Substitutions in a minibinder against a Verrucomicrobiota ABM domain-containing protein

The target was an ABM domain-containing protein from Verrucomicrobiota: MSQPAVSIHPYFKVHPGKLEAARALLPKFVEKTTSEPGCVFYEFTIHGDVVFCREAYTNAEGALAHLQNVGDILAEMLKLSDLIRLELHGPEQELEKLQGPLADLKPEWFVYETGLRK

The starting design was a 70-residue minibinder: NKILKKIEKKLKKIIKKLRKELKEAEEAEEYNRHHIHDPEALEAIKNVIKTLKHILLMLNLKLYEVEQAQ

This is the structural model for those sequences.
């Protein structure tokens, strides 16, 4: 029986004049993520100069594997932007596994309450 | 396992050192913003902070892997 996903919601505020360079990284993130068996969905959206990712993983281990897999591209993105907000959503026991590894990013934690998955 | 415990100990020591450096950089950013107002210095400090946070993320991910292997 599947559990609710672990989702990551980063908000990258792109530096003035850097939007095209930041956009060029997005397909590279997607290509790198294609091989991850723990990835449920992975979608970038843009509002003005803010790049956001809708991304979900089967569990905490999938989320951690993703962060390792895209680490060098993330470094490139951070040269072009500021991570102004980071949210982690999921079951409490999965988020607990992420608290240590993600501590220095100071994410906002949203513990799963209820929902529907078709 | 002796090798994994040594790696774990070294990782924790490095992480602790870098967290101290991150705290110092964040304090320098705050001081520059309120007292110095030097845009080039502020940009350099912000880049150091972002670099430290990224390095810490990768080290914390490695530490998690080492802990799980034990």
């Amino acid at each position: 029986m599947s559990q609710p996903a672990v989702s990551i919601h980063p908000y990258f505020k792109v530096h003035p004049g850097k939007l095209e360079a930041a956009r060029a990284l997005l397909p590279k993130f997607v290509e790198k993520t294609t091989s991850e068996p723990g990835c449920v969905f992975y979608e970038f959206t843009i509002h003005g100069d803010v790049v956001f990712c809708r991304e979900a993983y089967t569990n905490a281990e999938g989320a951690l594997a993703h962060l390792q897999n895209v680490g060098d591209i993330l470094a490139e993105m951070l040269k072009l932007s500021d991570l102004i907000r980071l949210e982690l959503h999921g079951p409490e026991q999965e988020l607990e596994k992420l608290q240590g590894p993600l501590a220095d990013l100071k994410p906002e934690w949203f513990v799963y309450e209820t929902g529907l998955r078709k | 396992n002796k090798i994994l415990k040594k790696i774990e100990k070294k990782l924790k020591k490095i992480i602790k050192k870098l967290r101290k450096e991150l705290k110092e950089a964040e304090e320098a950013e705050e001081y520059n913003r309120h007292h110095i107002h030097d845009p080039e210095a502020l940009e350099a400090i912000k880049n150091v902070i972002k670099t430290l946070k990224h390095i810490l993320l990768m080290l914390n991910l490695k530490l998690y892997e080492v802990e799980q292997a034990q």

Nothing here was measured; every structure and every outcome is a computed prediction.

1. The first candidate carried Y64L, near the end of the binder's second helix, where the tyrosine lay against target L64 and P101. Under this substitution, interaction with the target was predicted to be essentially unaffected. The leucine kept only the contact with target L64, while binder N60 gained a hydrogen bond to the backbone of target P101. The aromatic ring seemed dispensable, and the starting design remained the reference.

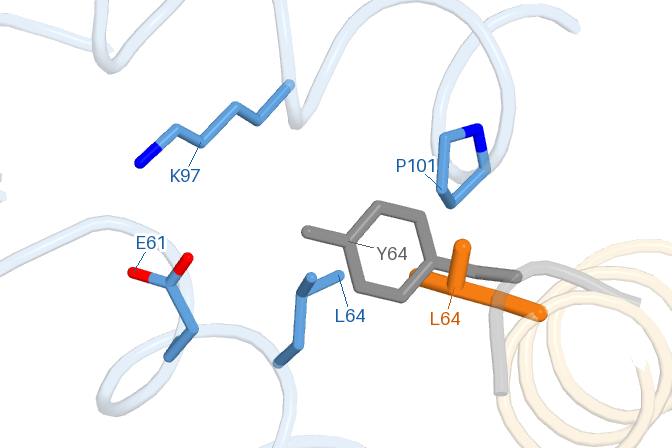
Y64L, with the old side chain in gray, the new one in orange, and target E61, L64, K97 and P101 in blue. Here and below, any dashes link polar atoms that lie close in one sampled model; the text goes by what most predictions agree on, which may be fewer bonds.

2. L57E/L61I changed two leucines on the second helix: L57 touched target L105, and L61 sat against target L64, L67 and Q68. Put simply, the pair made the modelled binder stick less tightly. Both new side chains kept those partners. A carboxylate pressed against a leucine gives up water without finding a countercharge, so L57E was the likelier cause, although this candidate did not isolate it.

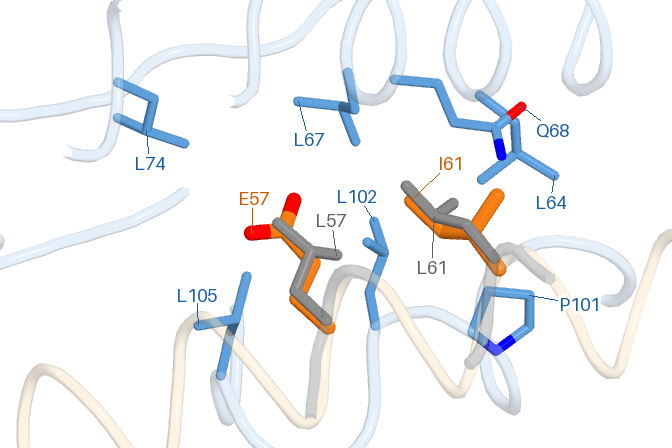
L57E/L61I near target L64, L67, Q68 and L105.

3. E26L/L61K replaced a first-helix glutamate that grazed target K106, together with the leucine facing target L64, L67 and Q68. With both present, the binder's predicted hold loosened sharply. The binder could not be placed reliably, leaving no new contacts to interpret. A lysine would plausibly be costly to bury against two target leucines, but E26L may have contributed too.

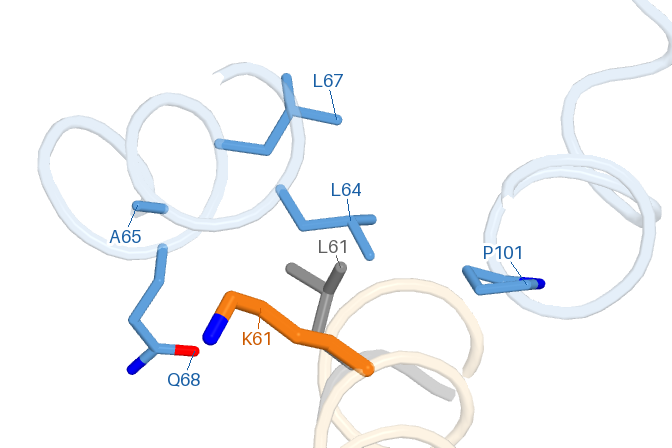
L61K near target L64, L67, Q68 and P101.

4. In K50Y/L57W, both sites lay on the second helix. K50 had formed a salt bridge with target D82 and hydrogen bonds to the backbone of target L78 and S81, and L57 had rested on target L105. Under this variant, the computed interaction was strongly disfavoured. No dependable arrangement of the complex emerged. Either aromatic side chain might have been too bulky, and their effects could not be separated.

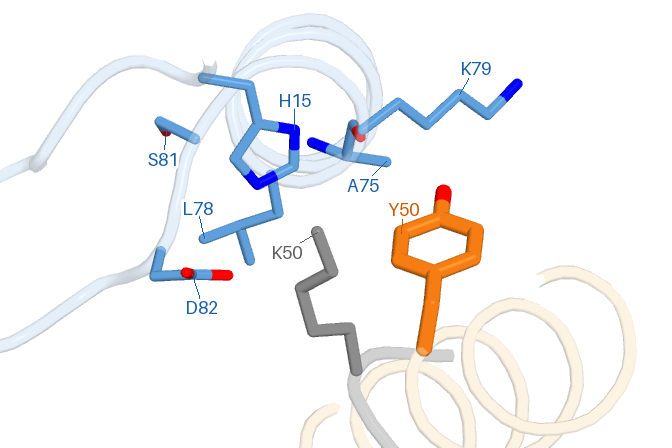
K50Y near target H15, L78, S81 and D82.

5. L56A shortened a second-helix leucine that leaned on target D104. In plain terms, it was predicted to make the binder stick less tightly. The alanine still reached D104, and binder K50 even added contacts with target H15 and D82, so the contacts did not explain the loss. Perhaps a methyl group covered too little of the surface that leucine had buried.

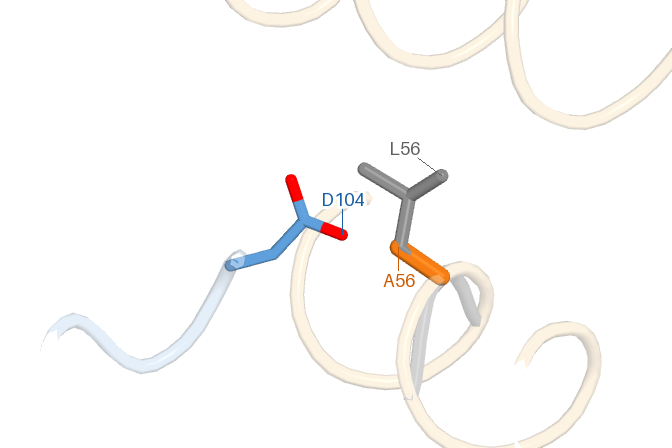
L56A beside target D104.

6. K50Y came next on its own, replacing the lysine that engaged target D82 and the backbone of L78 and S81. With the tyrosine present, the modelled hold loosened greatly. The ring lay against target L78, D82 and L83 and made a hydrogen bond to the L83 backbone, but the lysine's polar bonds were gone. A rigid, bulky ring probably fitted too poorly to repay that loss. K50Y alone could thus have accounted for candidate 4, leaving the effect of L57W unknown.

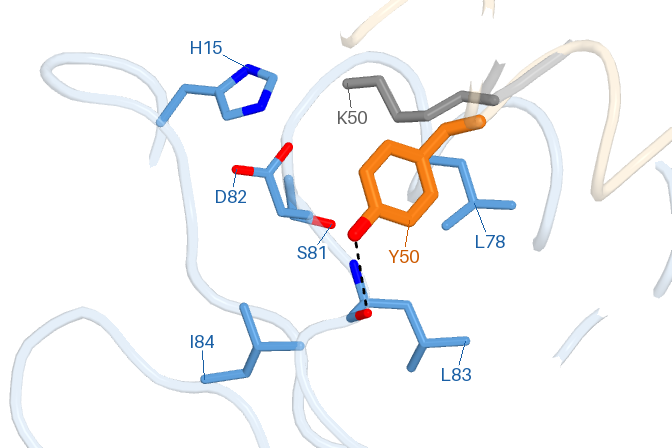
K50Y among target L78, S81, D82 and L83.

7. K53L altered a second-helix lysine that only brushed target D104 and L105. Under this substitution, interaction was predicted to be favoured, and the candidate became the reference. The leucine settled against both residues; elsewhere, binder K50 gained a hydrogen bond to target H15 and binder H54 lost contact with target L74. A nonpolar side chain likely suited the neighbourhood of L105 better than a lysine that had formed no salt bridge with D104.

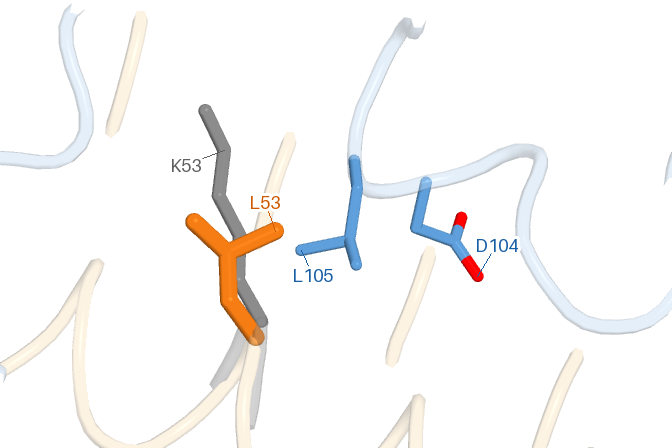
K53L beside target D104 and L105.

8. L53A/L61I trimmed the new leucine lying on target D104 and L105 and altered the branching of the one on target L64, L67 and Q68. Put simply, the binder was expected to stick about as before, and the reference kept both leucines. A53 scarcely reached its partners, whereas I61 retained its own and binder E65 gained a hydrogen bond to target Q68. Unless these effects offset each other, the benefit of K53L may have owed more to removing lysine than to adding leucine.

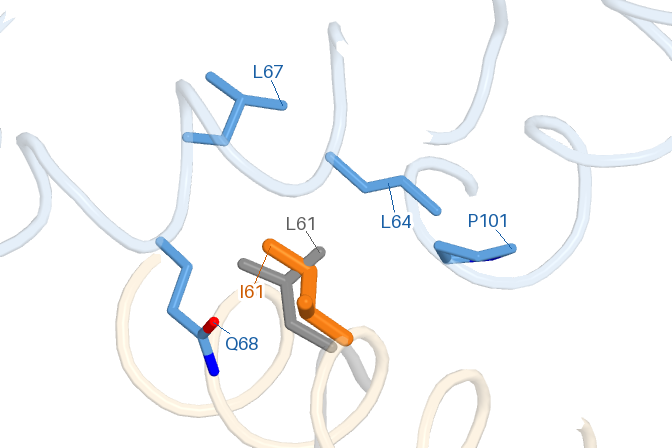
L61I near target L64, L67, Q68 and P101.

9. N60H replaced a second-helix asparagine that touched target P101 and hydrogen-bonded to target D104. With histidine there, the predicted hold loosened. The P101 contact survived, but the hydrogen bond did not, and binder L56, L57 and Y64 lost their respective contacts with target D104, L105 and P101. The larger ring probably nudged this stretch of helix out of its close fit.

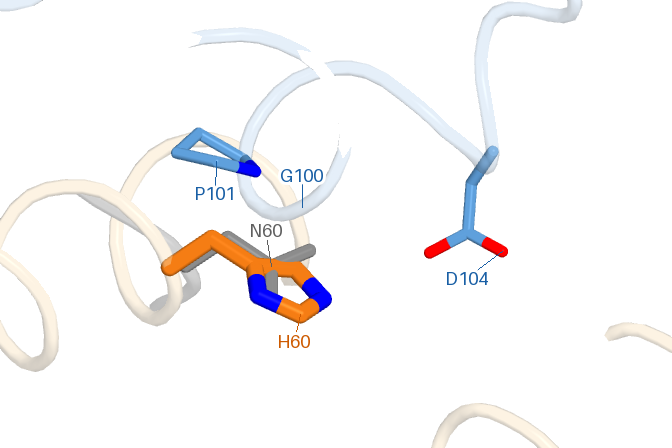
N60H near target G100, P101 and D104.

10. K50M/H54F changed two residues a helical turn apart. K50 had hydrogen bonds to target H15 and the backbone of L78 and S81, plus its D82 salt bridge; H54 touched target A75 and hydrogen-bonded to the G71 backbone. Under this variant, the computed interaction was favoured, and both substitutions joined K53L in the reference. M50 lay along target L78, D82 and L83, while F54 covered G71, L74, A75 and L78. Burying this largely nonpolar surface apparently outweighed the lost polar bonds, with flexible methionine perhaps fitting where tyrosine had not. This candidate could not apportion the gain.

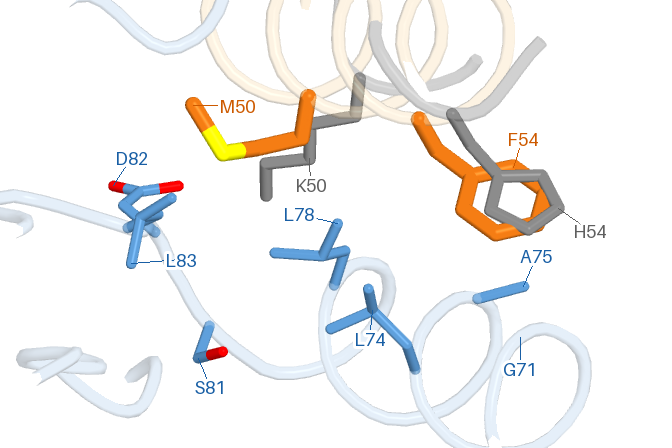
K50M/H54F near target G71, L74, A75, L78, D82 and L83.

11. L61I was then made alone, at the leucine contacting target L64, L67 and Q68. In short, the modelled binder stuck much as before, and the reference stood. Isoleucine met the same residues, although binder E26 lost a salt bridge with target K106 and binder M50 lost contact with target L83. Either aliphatic shape seemed acceptable, which strengthened the case against L57E in candidate 2.

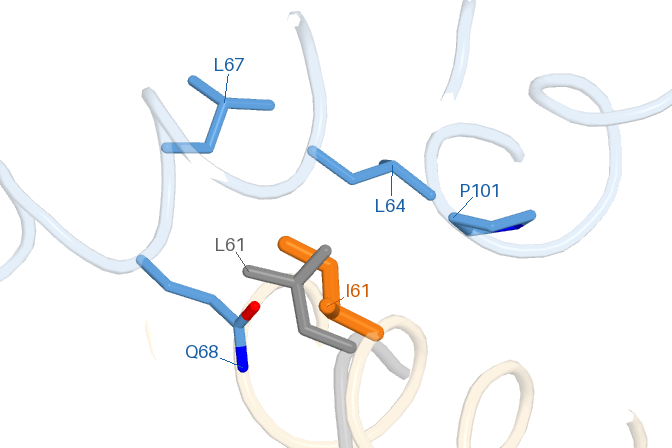
L61I facing target L64, L67, Q68 and P101.

12. I3E placed a charge near the start of the first helix, where the isoleucine had no persistent contact with the target. With it present, the predicted hold was about the same, and the substitution was not kept. The glutamate found no lasting partner either, so the position was presumably too remote from the interface to matter.

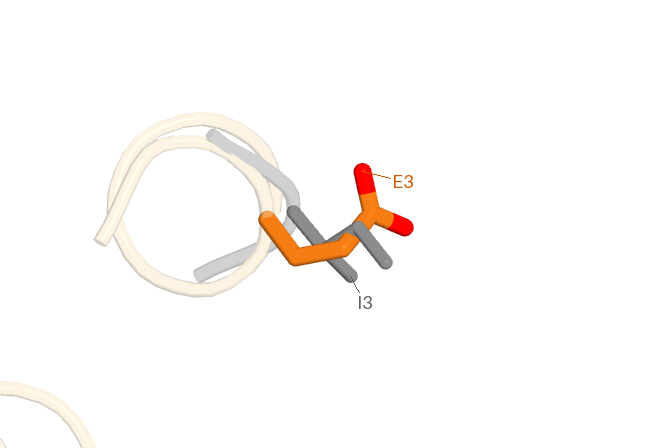
I3E, with no target residue near enough to be drawn.

13. F54H/K62E restored histidine where phenylalanine covered target G71, L74, A75 and L78, and reversed a second-helix charge that had no regular target partner. Under this variant, interaction was predicted to be largely unaffected, and the reference was retained. H54 regained its hydrogen bond to the G71 backbone and touched L74 and A75, while binder E62 stayed unengaged. The two rings seemed roughly interchangeable, which pointed to K50M as the main contributor in candidate 10, provided K62E masked nothing.

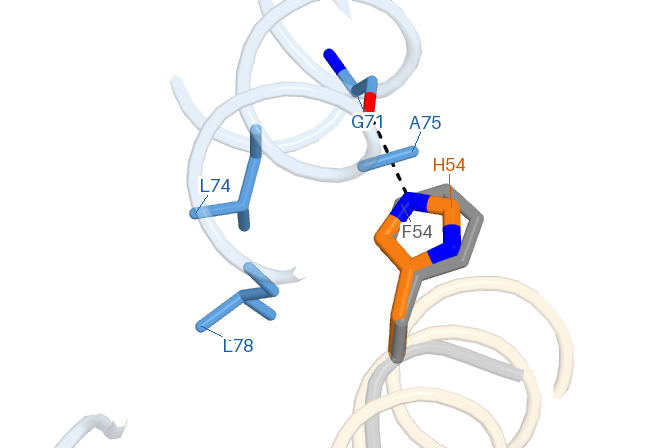
F54H near target G71, L74, A75 and L78.

14. F54M exchanged the same ring, over target G71, L74, A75 and L78, for a flexible chain. Put simply, it made the binder stick less tightly in the prediction. Methionine kept the other partners but missed G71; binder M50 also lost target D82 and L83, and binder L57 lost target L105. Hydrophobicity alone appeared insufficient. A flat ring, whether phenylalanine or histidine, may sit better over the backbone that a glycine leaves exposed.

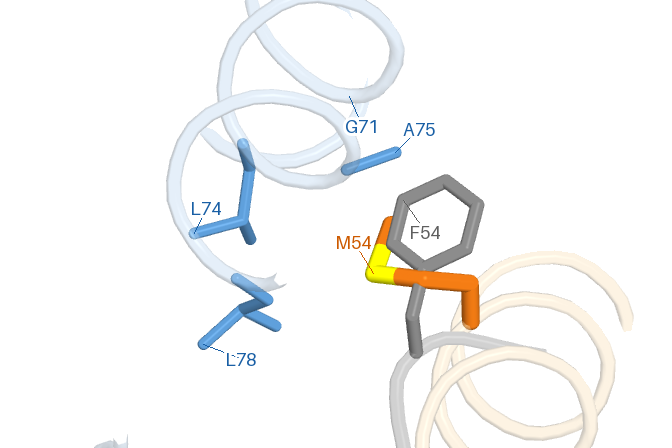
F54M near target G71, L74, A75 and L78.

15. L59N/K62E changed two second-helix residues, neither in sustained contact with the target. With both present, the computed hold stayed about where it was, and neither was carried forward. N59 remained out of contact and E62 merely skimmed target Q68. Both positions probably lay far enough off the binding face to tolerate a change in polarity or charge.

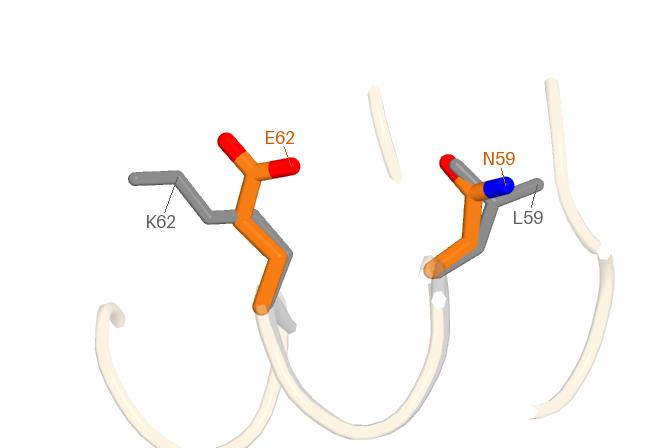
L59N/K62E, with no target residue near enough to be drawn.

16. E43K/Y64H combined a charge reversal at a second-helix site lacking any stable target contact with replacement of the tyrosine on target L64 and P101. Under this variant, the modelled interaction was essentially unaffected, and the reference did not change. H64 kept both contacts and hydrogen-bonded to target E61, while binder K43 found no partner. Together with Y64L, this suggested that binder position 64 was permissive.

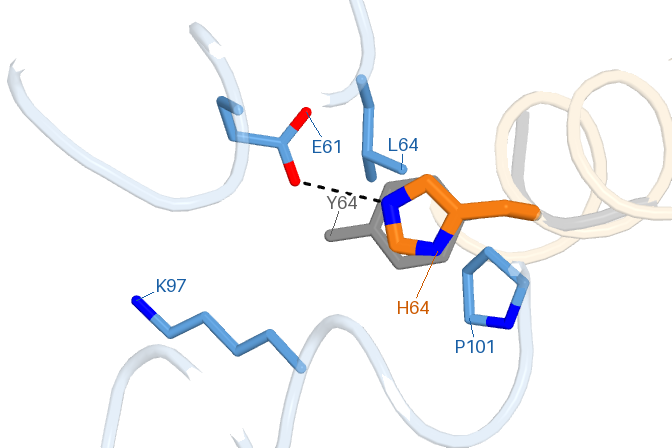
Y64H near target E61, L64, K97 and P101.

17. K46N/N60Y replaced a second-helix lysine resting on target D82 and the asparagine that met target P101 and D104. In plain terms, the binder was predicted to stick far less tightly. N46 hydrogen-bonded to D82, and Y60 kept both the P101 contact and a hydrogen bond to D104, yet binder F54 lost target L74 and binder Y64 lost P101. As with N60H, a ring at position 60 may have crowded the interface, here despite the hydrogen bond. A cost from K46N could not be excluded.

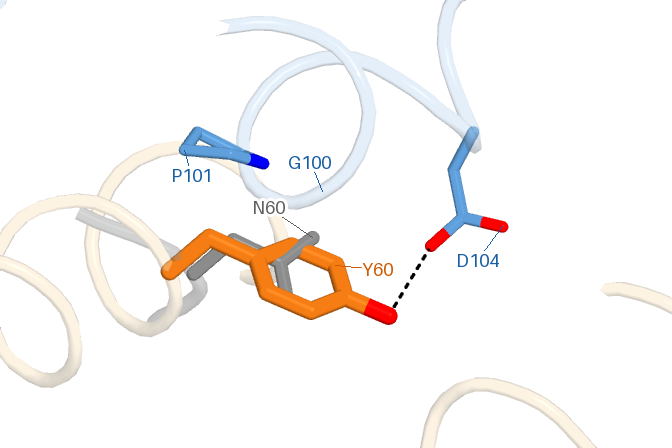
N60Y near target G100, P101 and D104.

18. R19L/L56A changed two residues that lay against target D104, the first-helix arginine also forming a salt bridge with it. With both substitutions present, the predicted hold loosened. L19 still touched D104 but could not pair with its charge, A56 hardly reached it, and binder M50 and L61 lost target L83 and L64, respectively. Losing the salt bridge was plausibly costly, but L56A had been unfavourable alone, so the share due to R19L remained uncertain.

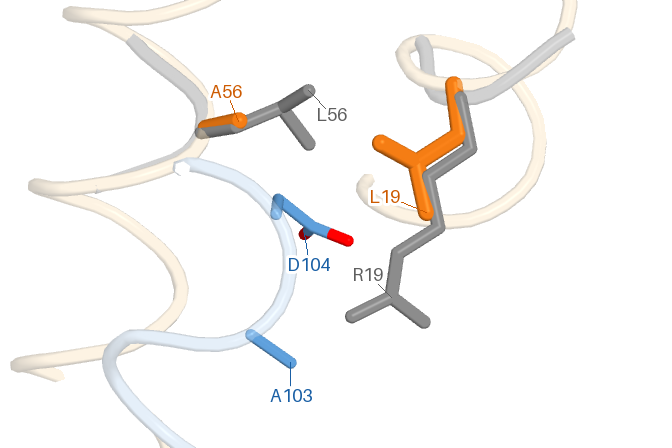
R19L/L56A near target A103 and D104.

The best design overall was candidate 10, which carried K50M/K53L/H54F and was predicted to bind far better than the starting design, with a confidently modelled interface. Its sequence was: NKILKKIEKKLKKIIKKLRKELKEAEEAEEYNRHHIHDPEALEAIKNVIMTLLFILLMLNLKLYEVEQAQ

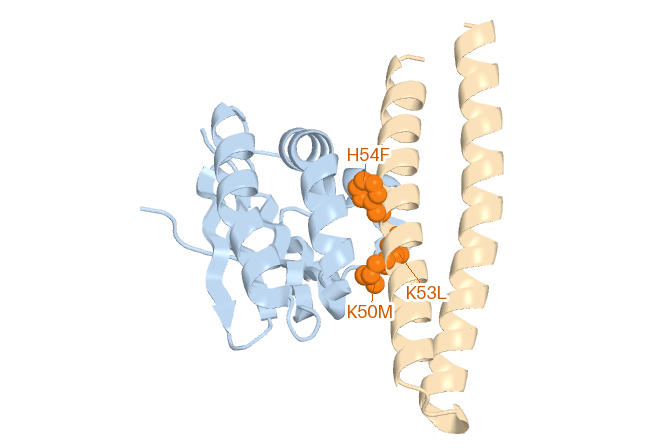
The final complex, with the target in pale blue, the binder in pale orange, and the side chains changed by K50M/K53L/H54F as orange spheres.

Taken together, the predictions favoured a mostly nonpolar stripe along the binder's second helix. At one end, they preferred flexible methionine at position 50, against target L78, D82 and L83, accompanied by phenylalanine or histidine at 54, over target G71 and A75. Along target D104 and L105, they favoured an uncharged, nonpolar residue at binder position 53, leucine rather than alanine at 56 and, on less direct evidence, leucine at 57. Position 61 accepted leucine or isoleucine against target L64, L67 and Q68.

Beside this stripe, the favoured arrangement gave target D104 polar partners: a compact asparagine at binder position 60 and, less certainly, arginine at 19. Binder positions 3, 43, 59, 62 and 64 tolerated what was tried. The predictions argued against tyrosine at 50, methionine at 54, alanine at 56 and rings at 60, and probably against charges at 57 or 61, although those were seen only alongside a second substitution.